The starting design was a 76-residue minibinder directed at a TetR family transcriptional regulator from Rhodococcus pyridinivorans, and it had no well-defined position on that target. Every complex described here was modelled, and every binding outcome is a prediction drawn from those models, not a measurement.

Target sequence: MCRAAELTERYFYESFTDRDTFVREVYDHVADRARDALTEAVLSAPTLGRAEAAVRAFVELMVDDPAKGRVLLLAPLREPTISRRGIELAPAFVALVRDQLPPGGDEGQRHMVAVGAVGALTSLFMRYLEGDLAVSRDTLVRHCVALVEDAGRAACLQGDQGGDPSGRG

Starting binder sequence: MSEEDILKILLDLLKENPQKAFKILMRHADKTDAFSPDELRQIFKIMSSPIPDKEKVEELKKIFEKVIEERKKAAQ

Structure prediction before any mutation:
């Protein structure tokens, strides 16, 4: 009985209108497309060019097609069902970034670096789509590429620091 | 999420993966307010037709482009 309010709320969400289900299906499609585009870009690029390839693929898909960008990045701010779904899908995007970081180092550090990079990129793309950034498309791309590459260096330096600075031996 | 953005995404999906677009439309289109009864009738008629998927895509594209334009004008 003490959980009756939560059960009623859950039943209400499961009885959401067909529009909400439709919107979620559209969101899932855009998220899948983004994940596939990023994966394809990374697999097709040499290791040293993967950050640039991923950023350019995402910009082409989401920024050059603002409808997809608004659905993936802005709809979660206004749609409770999409917000929850976005939280559920975020780990897949974090994993894509984490898997591209230089090998070695602590797994926890690599995870934190990937989470931070995804968060920073998300914020930049959201601001750009909303017109809050007065920069060119090329400037946005270069900054995002540098951000991902800097994150990769941070993960690598943590590992090197553990092994390298002791050369005074 | 605007209806215009949704329709644009479905239009692109029609070009990229028609079967996924058909699945979404068949499951949900008649259960939402996104399409008028006439639009729904046209969509389902095309999807059930014995024509190649490429031709279905072209016919649905025409309908979606018209609907997108009409929704855009109504939102102004």
């Amino acid at each position: 009985m003490c959980r009756a309010a939560e059960l009623t709320e859950r039943y209400f969400y499961e009885s959401f209108t067909d529009r909400d289900t439709f919107v979620r299906e559209v969101y899932d499609h855009v998220a899948d497309r983004a994940r596939d585009a990023l994966t394809e870009a990374v697999l097709s690029a040499p290791t040293l060019g993967r950050a640039e390839a991923a950023v350019r693929a995402f910009v082409e898909l989401m920024v050059d097609d603002p409808a997809k960008g608004r659905v993936l990045l802005l709809a979660p701010l206004r749609e409770p069902t999409i917000s929850r779904r976005g939280i559920e899908l975020a780990p897949a995007f974090v994993a894509l970034v984490r898997d591209q970081l230089p090998p070695g180092g602590d797994e926890g550090q690599r995870h934190m670096v990937a989470v931070g990079a995804v968060g920073a990129l998300t914020s930049l793309f959201m601001r750009y789509l909303e017109g809050d950034l007065a920069v060119s498309r090329d400037t946005l791309v270069r900054h995002c590429v540098a951000l991902v590459e800097d994150a990769g260096r941070a993960a690598c330096l943590q590992g090197d620091q553990g092994g390298d600075p002791s050369g005074r031996g | 999420m605007s209806e215009e953005d949704i329709l644009k995404i479905l239009l692109d999906l029609l070009k990229e993966n028609p079967q996924k677009a058909f699945k979404i439309l068949m499951r949900h289109a008649d259960k939402t307010d996104a399409f008028s009864p006439d639009e729904l009738r046209q969509i389902f008629k095309i999807m059930s037709s014995p024509i190649p998927d490429k031709e279905k895509v072209e016919e649905l594209k025409k309908i979606f482009e018209k609907v997108i334009e009409e929704r855009k004008k109504a939102a102004q």

The first candidate, L13E+K20R, altered Leu13 in the binder's first helix and Lys20 in its second, neither of which had assignable contacts. Relative to the starting design, it was predicted to be a poorer binder. Its placement remained uncertain, so there were no contacts to explain the decline, and both substitutions were discarded.

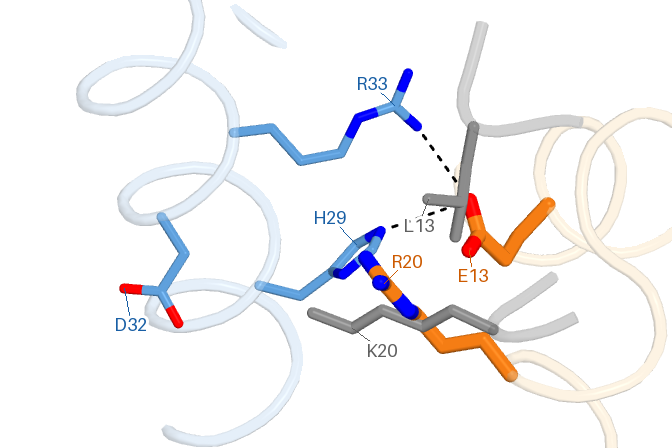
L13E+K20R is shown with target His29, Asp32 and Arg33, with old side chains in gray, new ones in orange and target residues in blue. Here and below, any dashes link polar atoms that lie close in one sampled model; the description keeps to bonds found in a majority of the models.

I9H+L10Y replaced neighbouring aliphatic residues of the first helix, also without known partners, with more polar rings. The pair counted as a loss for predicted binding. No reliable docking arrangement emerged, and the loss could not be attributed to either substitution alone.

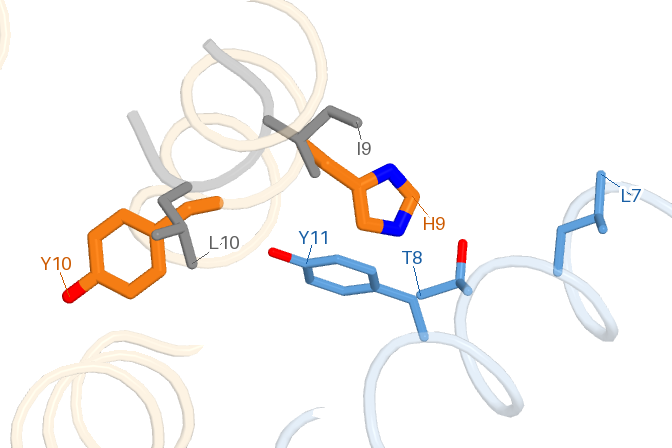
I9H+L10Y is shown with target Leu7, Thr8 and Tyr11, the old binder superimposed on the new pose.

D5G+L13F removed the side chain of binder Asp5 and put an aromatic ring in place of Leu13, both first-helix residues with undefined contacts. This variant was predicted to bind worse and was dropped. It too lacked a dependable position on the target. Glycine tends to destabilize helices, which may have contributed, but its effect was not tested separately.

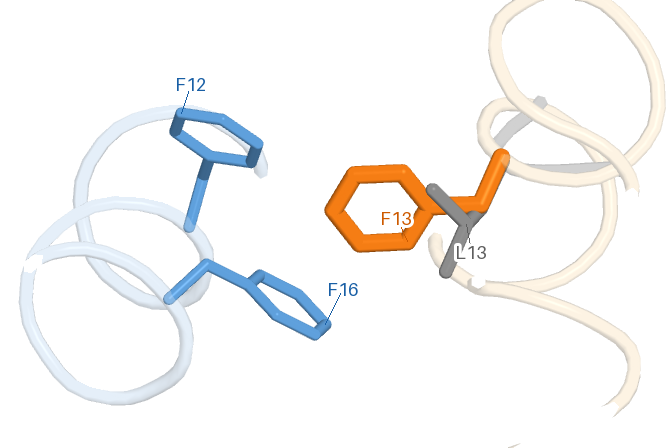
L13F is shown with target Phe12 and Phe16, the old binder superimposed on the new pose.

E16K reversed the charge of binder Glu16, a first-helix residue with no established partner. Following this substitution, the binder was expected to bind more weakly. The model again left its location unresolved and offered no structural explanation. The starting design remained the running best.

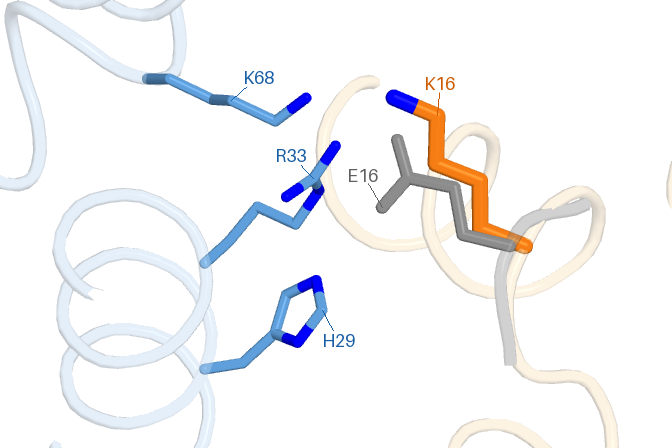
E16K is shown with target His29, Arg33 and Lys68.

L13M+A34V combined a change at Leu13 with one at Ala34, in a binder loop, where contacts were likewise undefined. Its effect was a large boost in predicted binding, and it became the running best. The binder now adopted a well-defined pose, with Met13 lying against target Val26 and His29 and Val34 just grazing target Phe22. Flexible, nonpolar methionine may have fitted this helical surface better than leucine, but the substitutions arrived together and neither could be credited alone.

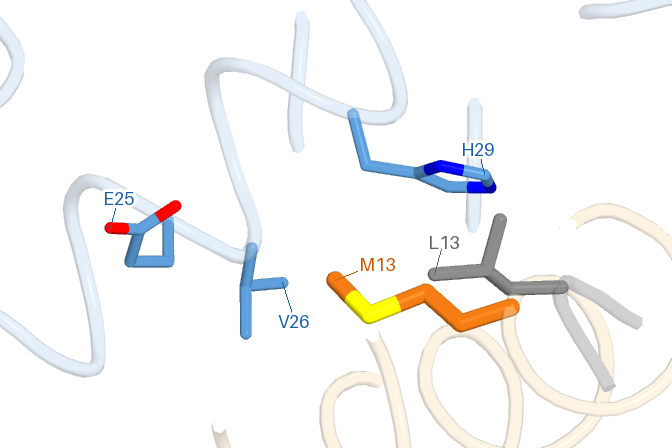
L13M is shown with target Glu25, Val26 and His29.

I6M changed a first-helix isoleucine that rested on target Phe22. The substitution left predicted affinity about the same and was not kept. Met6 maintained the contact, while elsewhere binder Met1 gained packing against target Glu79 and binder His28 lost its contact with Phe22. The ring apparently accepted either a branched or an unbranched hydrophobic partner at this position.

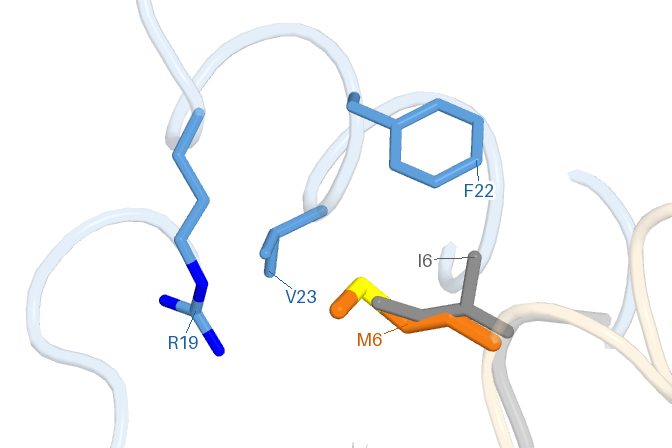
I6M is shown with target Arg19, Phe22 and Val23, the old binder superimposed on the new pose.

I9F enlarged binder Ile9, which sat between target helices against Val26, Val30, Ala67, Lys68 and Val71. Relative to the running best, it made the design a far poorer binder in the prediction and was rejected. The complex no longer had a reliable geometry. The pocket was hydrophobic enough for phenylalanine but probably too tight for its rigid ring.

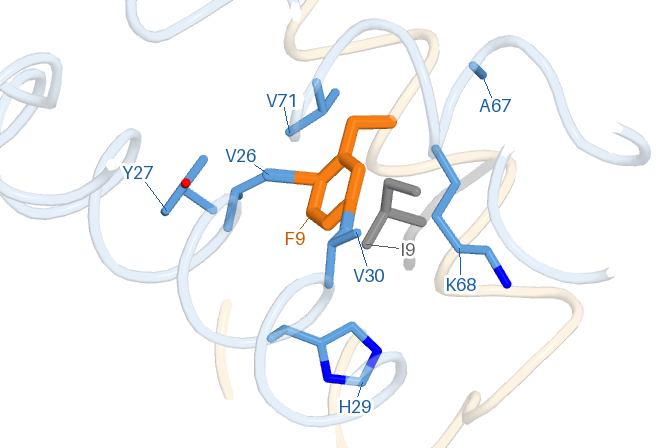
I9F is shown with target Val26, Val30, Ala67, Lys68 and Val71.

L10K introduced a positive charge in place of binder Leu10, another first-helix partner of target Phe22. It registered as a large loss for modelled binding and was set aside. The binder could no longer be placed with confidence. A likely reason was that lysine covered the ring less well and brought a charge that was costly to remove from water.

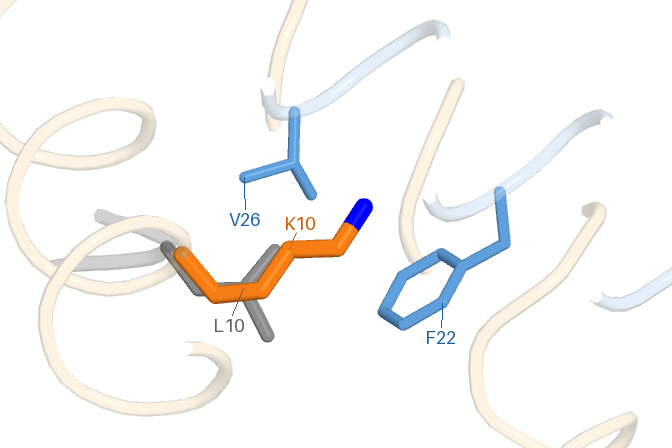
L10K is shown with target Phe22 and Val26, the variant superimposed on the earlier design's pose.

D12E lengthened binder Asp12, which hydrogen-bonded to target His29, formed salt bridges with Arg33 and Lys68, and also packed against Lys68. The variant was predicted to bind worse and was dropped. Glu12 retained the hydrogen bond and the salt bridges, and binder Val34 gained firmer contact with target Phe22. However, the packing on Lys68 was lost and the carboxylate came close to target Asp65. The extra methylene probably carried the charge far enough to be repelled by that acid.

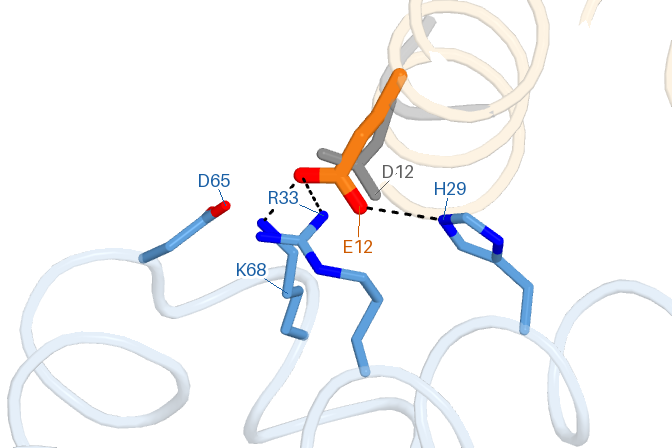
D12E is shown with target His29, Arg33, Asp65 and Lys68.

I24L exchanged binder Ile24, which lay in the second helix against target Phe22 and Glu25, for its isomer. Following this substitution, the design was expected to bind more strongly, and it became the running best. Leu24 touched the same residues, so the contacts did not explain the gain. Leucine's greater helix propensity or a closer fit to the ring may have helped.

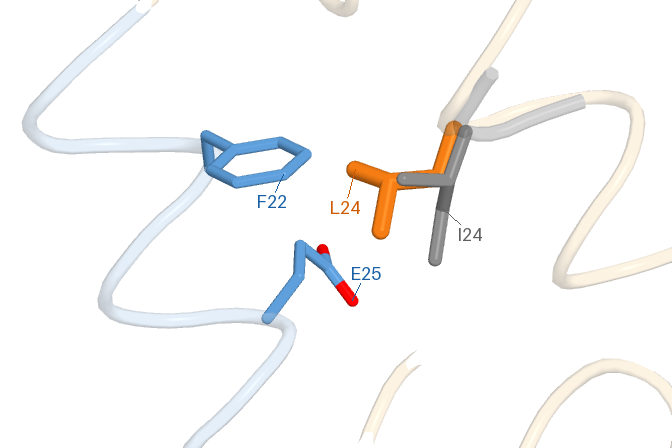
I24L is shown with target Phe22 and Glu25.

I9E placed an acid at binder Ile9, which in the running best contacted target Val26, His29, Val30, Ala67, Lys68 and Val71. The result was a sharp reduction in predicted binding, and the substitution was discarded. No dependable pose remained. Burying a carboxylate among valines and alanine was probably too costly for the nearby Lys68 to offset.

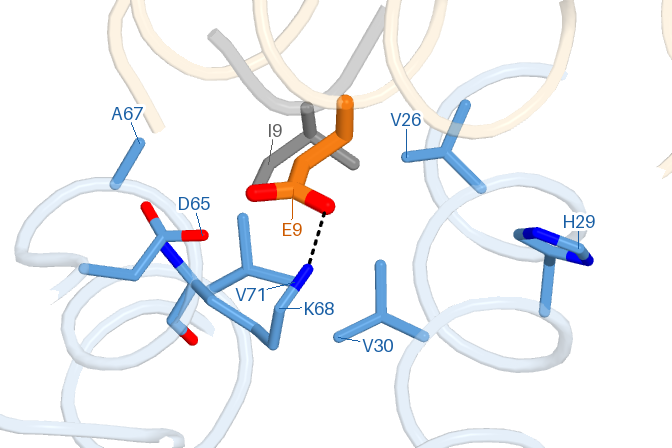
I9E is shown with target Val26, His29, Val30, Asp65, Ala67, Lys68 and Val71.

I9F was then tested on the design carrying Leu24, with Ile9 occupying that same pocket. The substitution severely compromised computed affinity, and the binder again lost its defined position. Taken together, the results at this site suggested that the pocket selected for both nonpolar character and compact shape. Ile9 was retained.

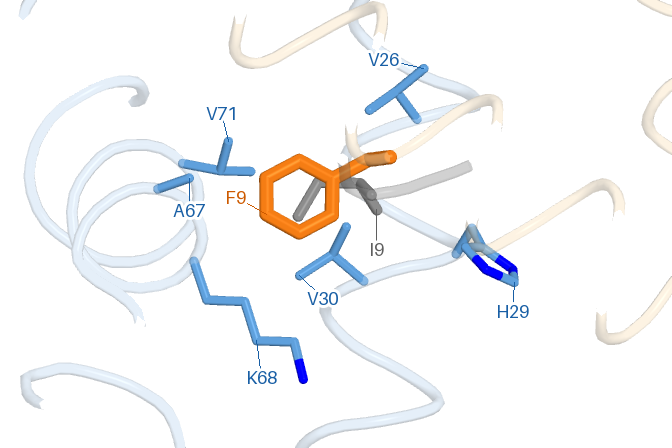
I9F is shown with target Val26, His29, Val30, Ala67, Lys68 and Val71.

E16H replaced binder Glu16, which lay against target Arg33 and formed a salt bridge with it. Relative to the running best, the substitution gave a better predicted binder and was carried forward. His16 kept the packing and made a hydrogen bond to Arg33 in place of the salt bridge. Since binder Asp12 already paired with that arginine, a largely neutral ring may have served better than another acid. A full positive charge would be expected to repel Arg33, consistent with the E16K result, although that came from a design without a settled pose.

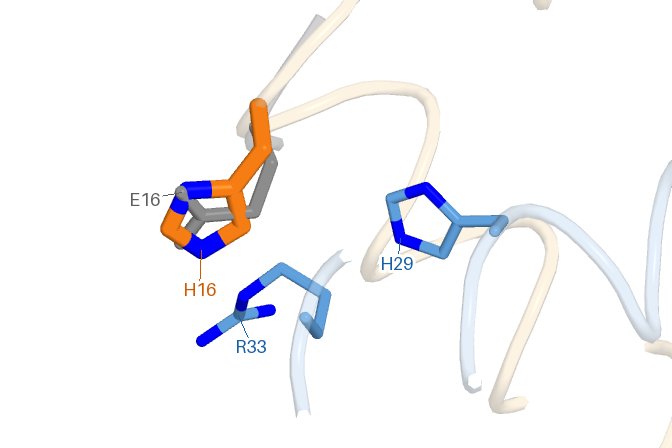
E16H is shown with target His29 and Arg33.

T32S removed a methyl group from binder Thr32, a loop residue in contact with target Phe22. It counted as a gain for predicted binding and became the running best. Ser32 still touched the ring, while binder Met1 gained contact with target Ile82 and binder His28 lost contact with target Asp18. The smaller side chain may have let the binder settle differently, though the contacts did not establish a cause.

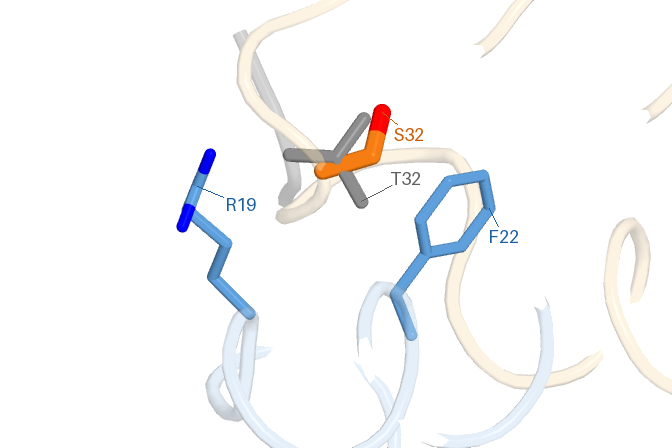
T32S is shown with target Arg19 and Phe22.

H28T shortened binder His28, which packed from the second helix against target Thr21 and Phe22. The variant was predicted to bind worse and was dropped. Thr28 kept contact with Phe22 but exchanged Thr21 for target Asp18. The broad imidazole probably covered this surface better, and a β-branched threonine may also have suited the helix less.

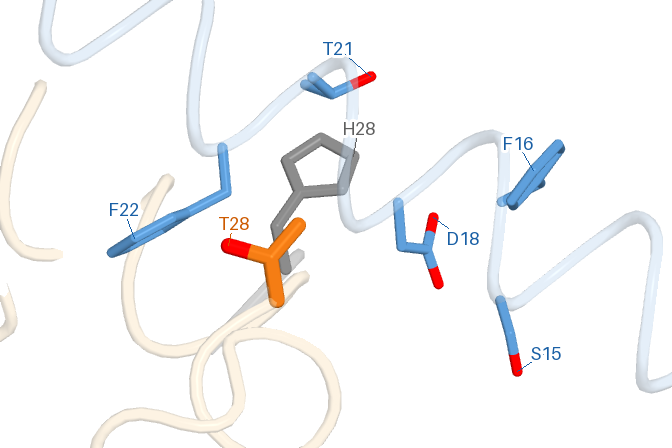
H28T is shown with target Asp18, Thr21 and Phe22.

N17K changed binder Asn17, a loop residue with no persistent target contact. Following the substitution, the design was expected to bind about as strongly as before, and the running best was unchanged. Lys17 only brushed target His29, and binder Ile9 lost its contact with target Ala67. The position seemed too peripheral for the longer side chain to matter much.

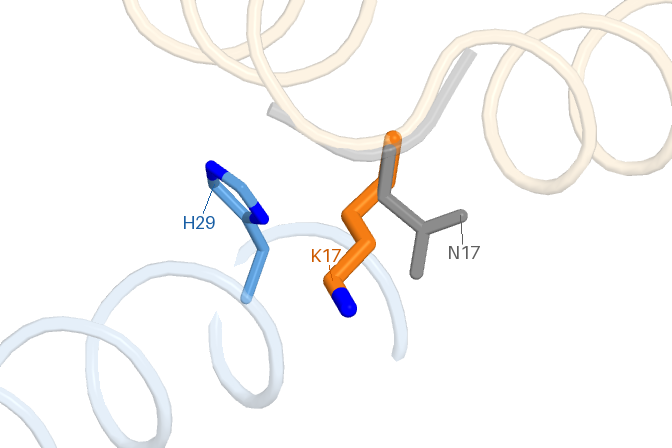
N17K is shown with target His29.

I6E put an acid in place of binder Ile6, against target Phe22. Its effect was a large reduction in predicted binding, and it was rejected. Glu6 still touched the ring and formed a salt bridge with target Arg19, but binder Met1 lost target Ile82 and binder Ser32 lost Phe22. Given that methionine had been tolerated, the position appeared to need hydrophobic character, for which a new ion pair did not compensate.

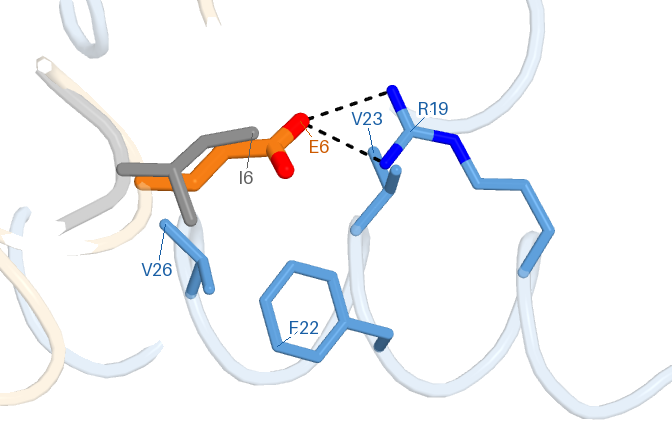
I6E is shown with target Arg19, Phe22, Val23 and Val26.

D12I replaced binder Asp12, the polar partner of target His29, Arg33 and Lys68, with a hydrophobic residue. The substitution severely compromised predicted affinity and was not kept. The model no longer placed the binder reliably. Isoleucine could supply neither the hydrogen bond nor the salt bridges, and the much smaller penalty for glutamate suggested that charge mattered most here and length second.

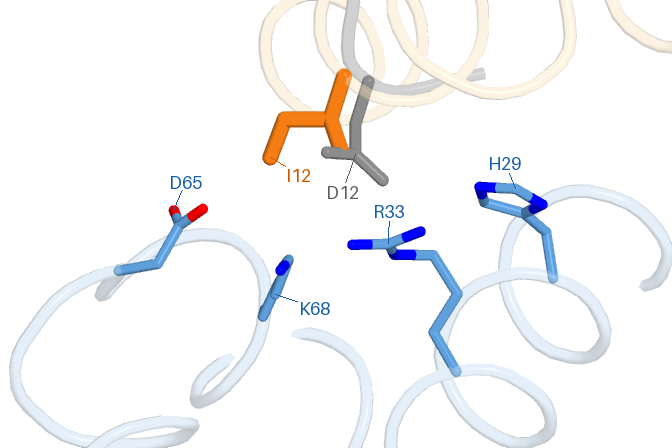
D12I is shown with target His29, Arg33, Asp65 and Lys68.

The best design overall carried L13M+I24L+E16H+T32S+A34V. It was predicted to bind far better than the starting design, and its interface was modelled with confidence.

Final binder sequence: MSEEDILKILLDMLKHNPQKAFKLLMRHADKSDVFSPDELRQIFKIMSSPIPDKEKVEELKKIFEKVIEERKKAAQ

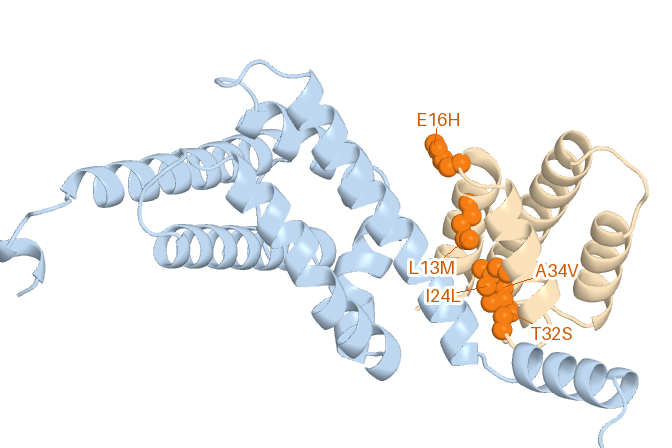
The whole final complex is shown with the target in pale blue, the binder in pale orange and the side chains that differ from the start as orange spheres.

The predictions favored a binder that filled the target's hydrophobic pocket and covered its Phe22. The pocket, lined by Val26, His29, Val30, Ala67, Lys68 and Val71, called for a compact aliphatic side chain such as binder Ile9, flanked by Met13 on His29 and Met1 on Val26, Val71 and Ile82. Target Phe22 was best served by nonpolar residues at binder positions 6 and 10, leucine at 24, histidine at 28 and a small serine at 32.

At the polar rim, the predictions favored a short acid at binder position 12, engaging target His29, Arg33 and Lys68, with histidine at 16 against Arg33. Further salt bridges joined binder Asp5, Lys20 and Asp33 to target Arg70, Asp32 and Arg19, respectively, although their individual contributions were not isolated. The changes to avoid, according to the models, were charges at binder positions 6, 9 and 10, an aromatic ring at 9, threonine at 28, and either removing the acid at 12 or extending it toward target Asp65.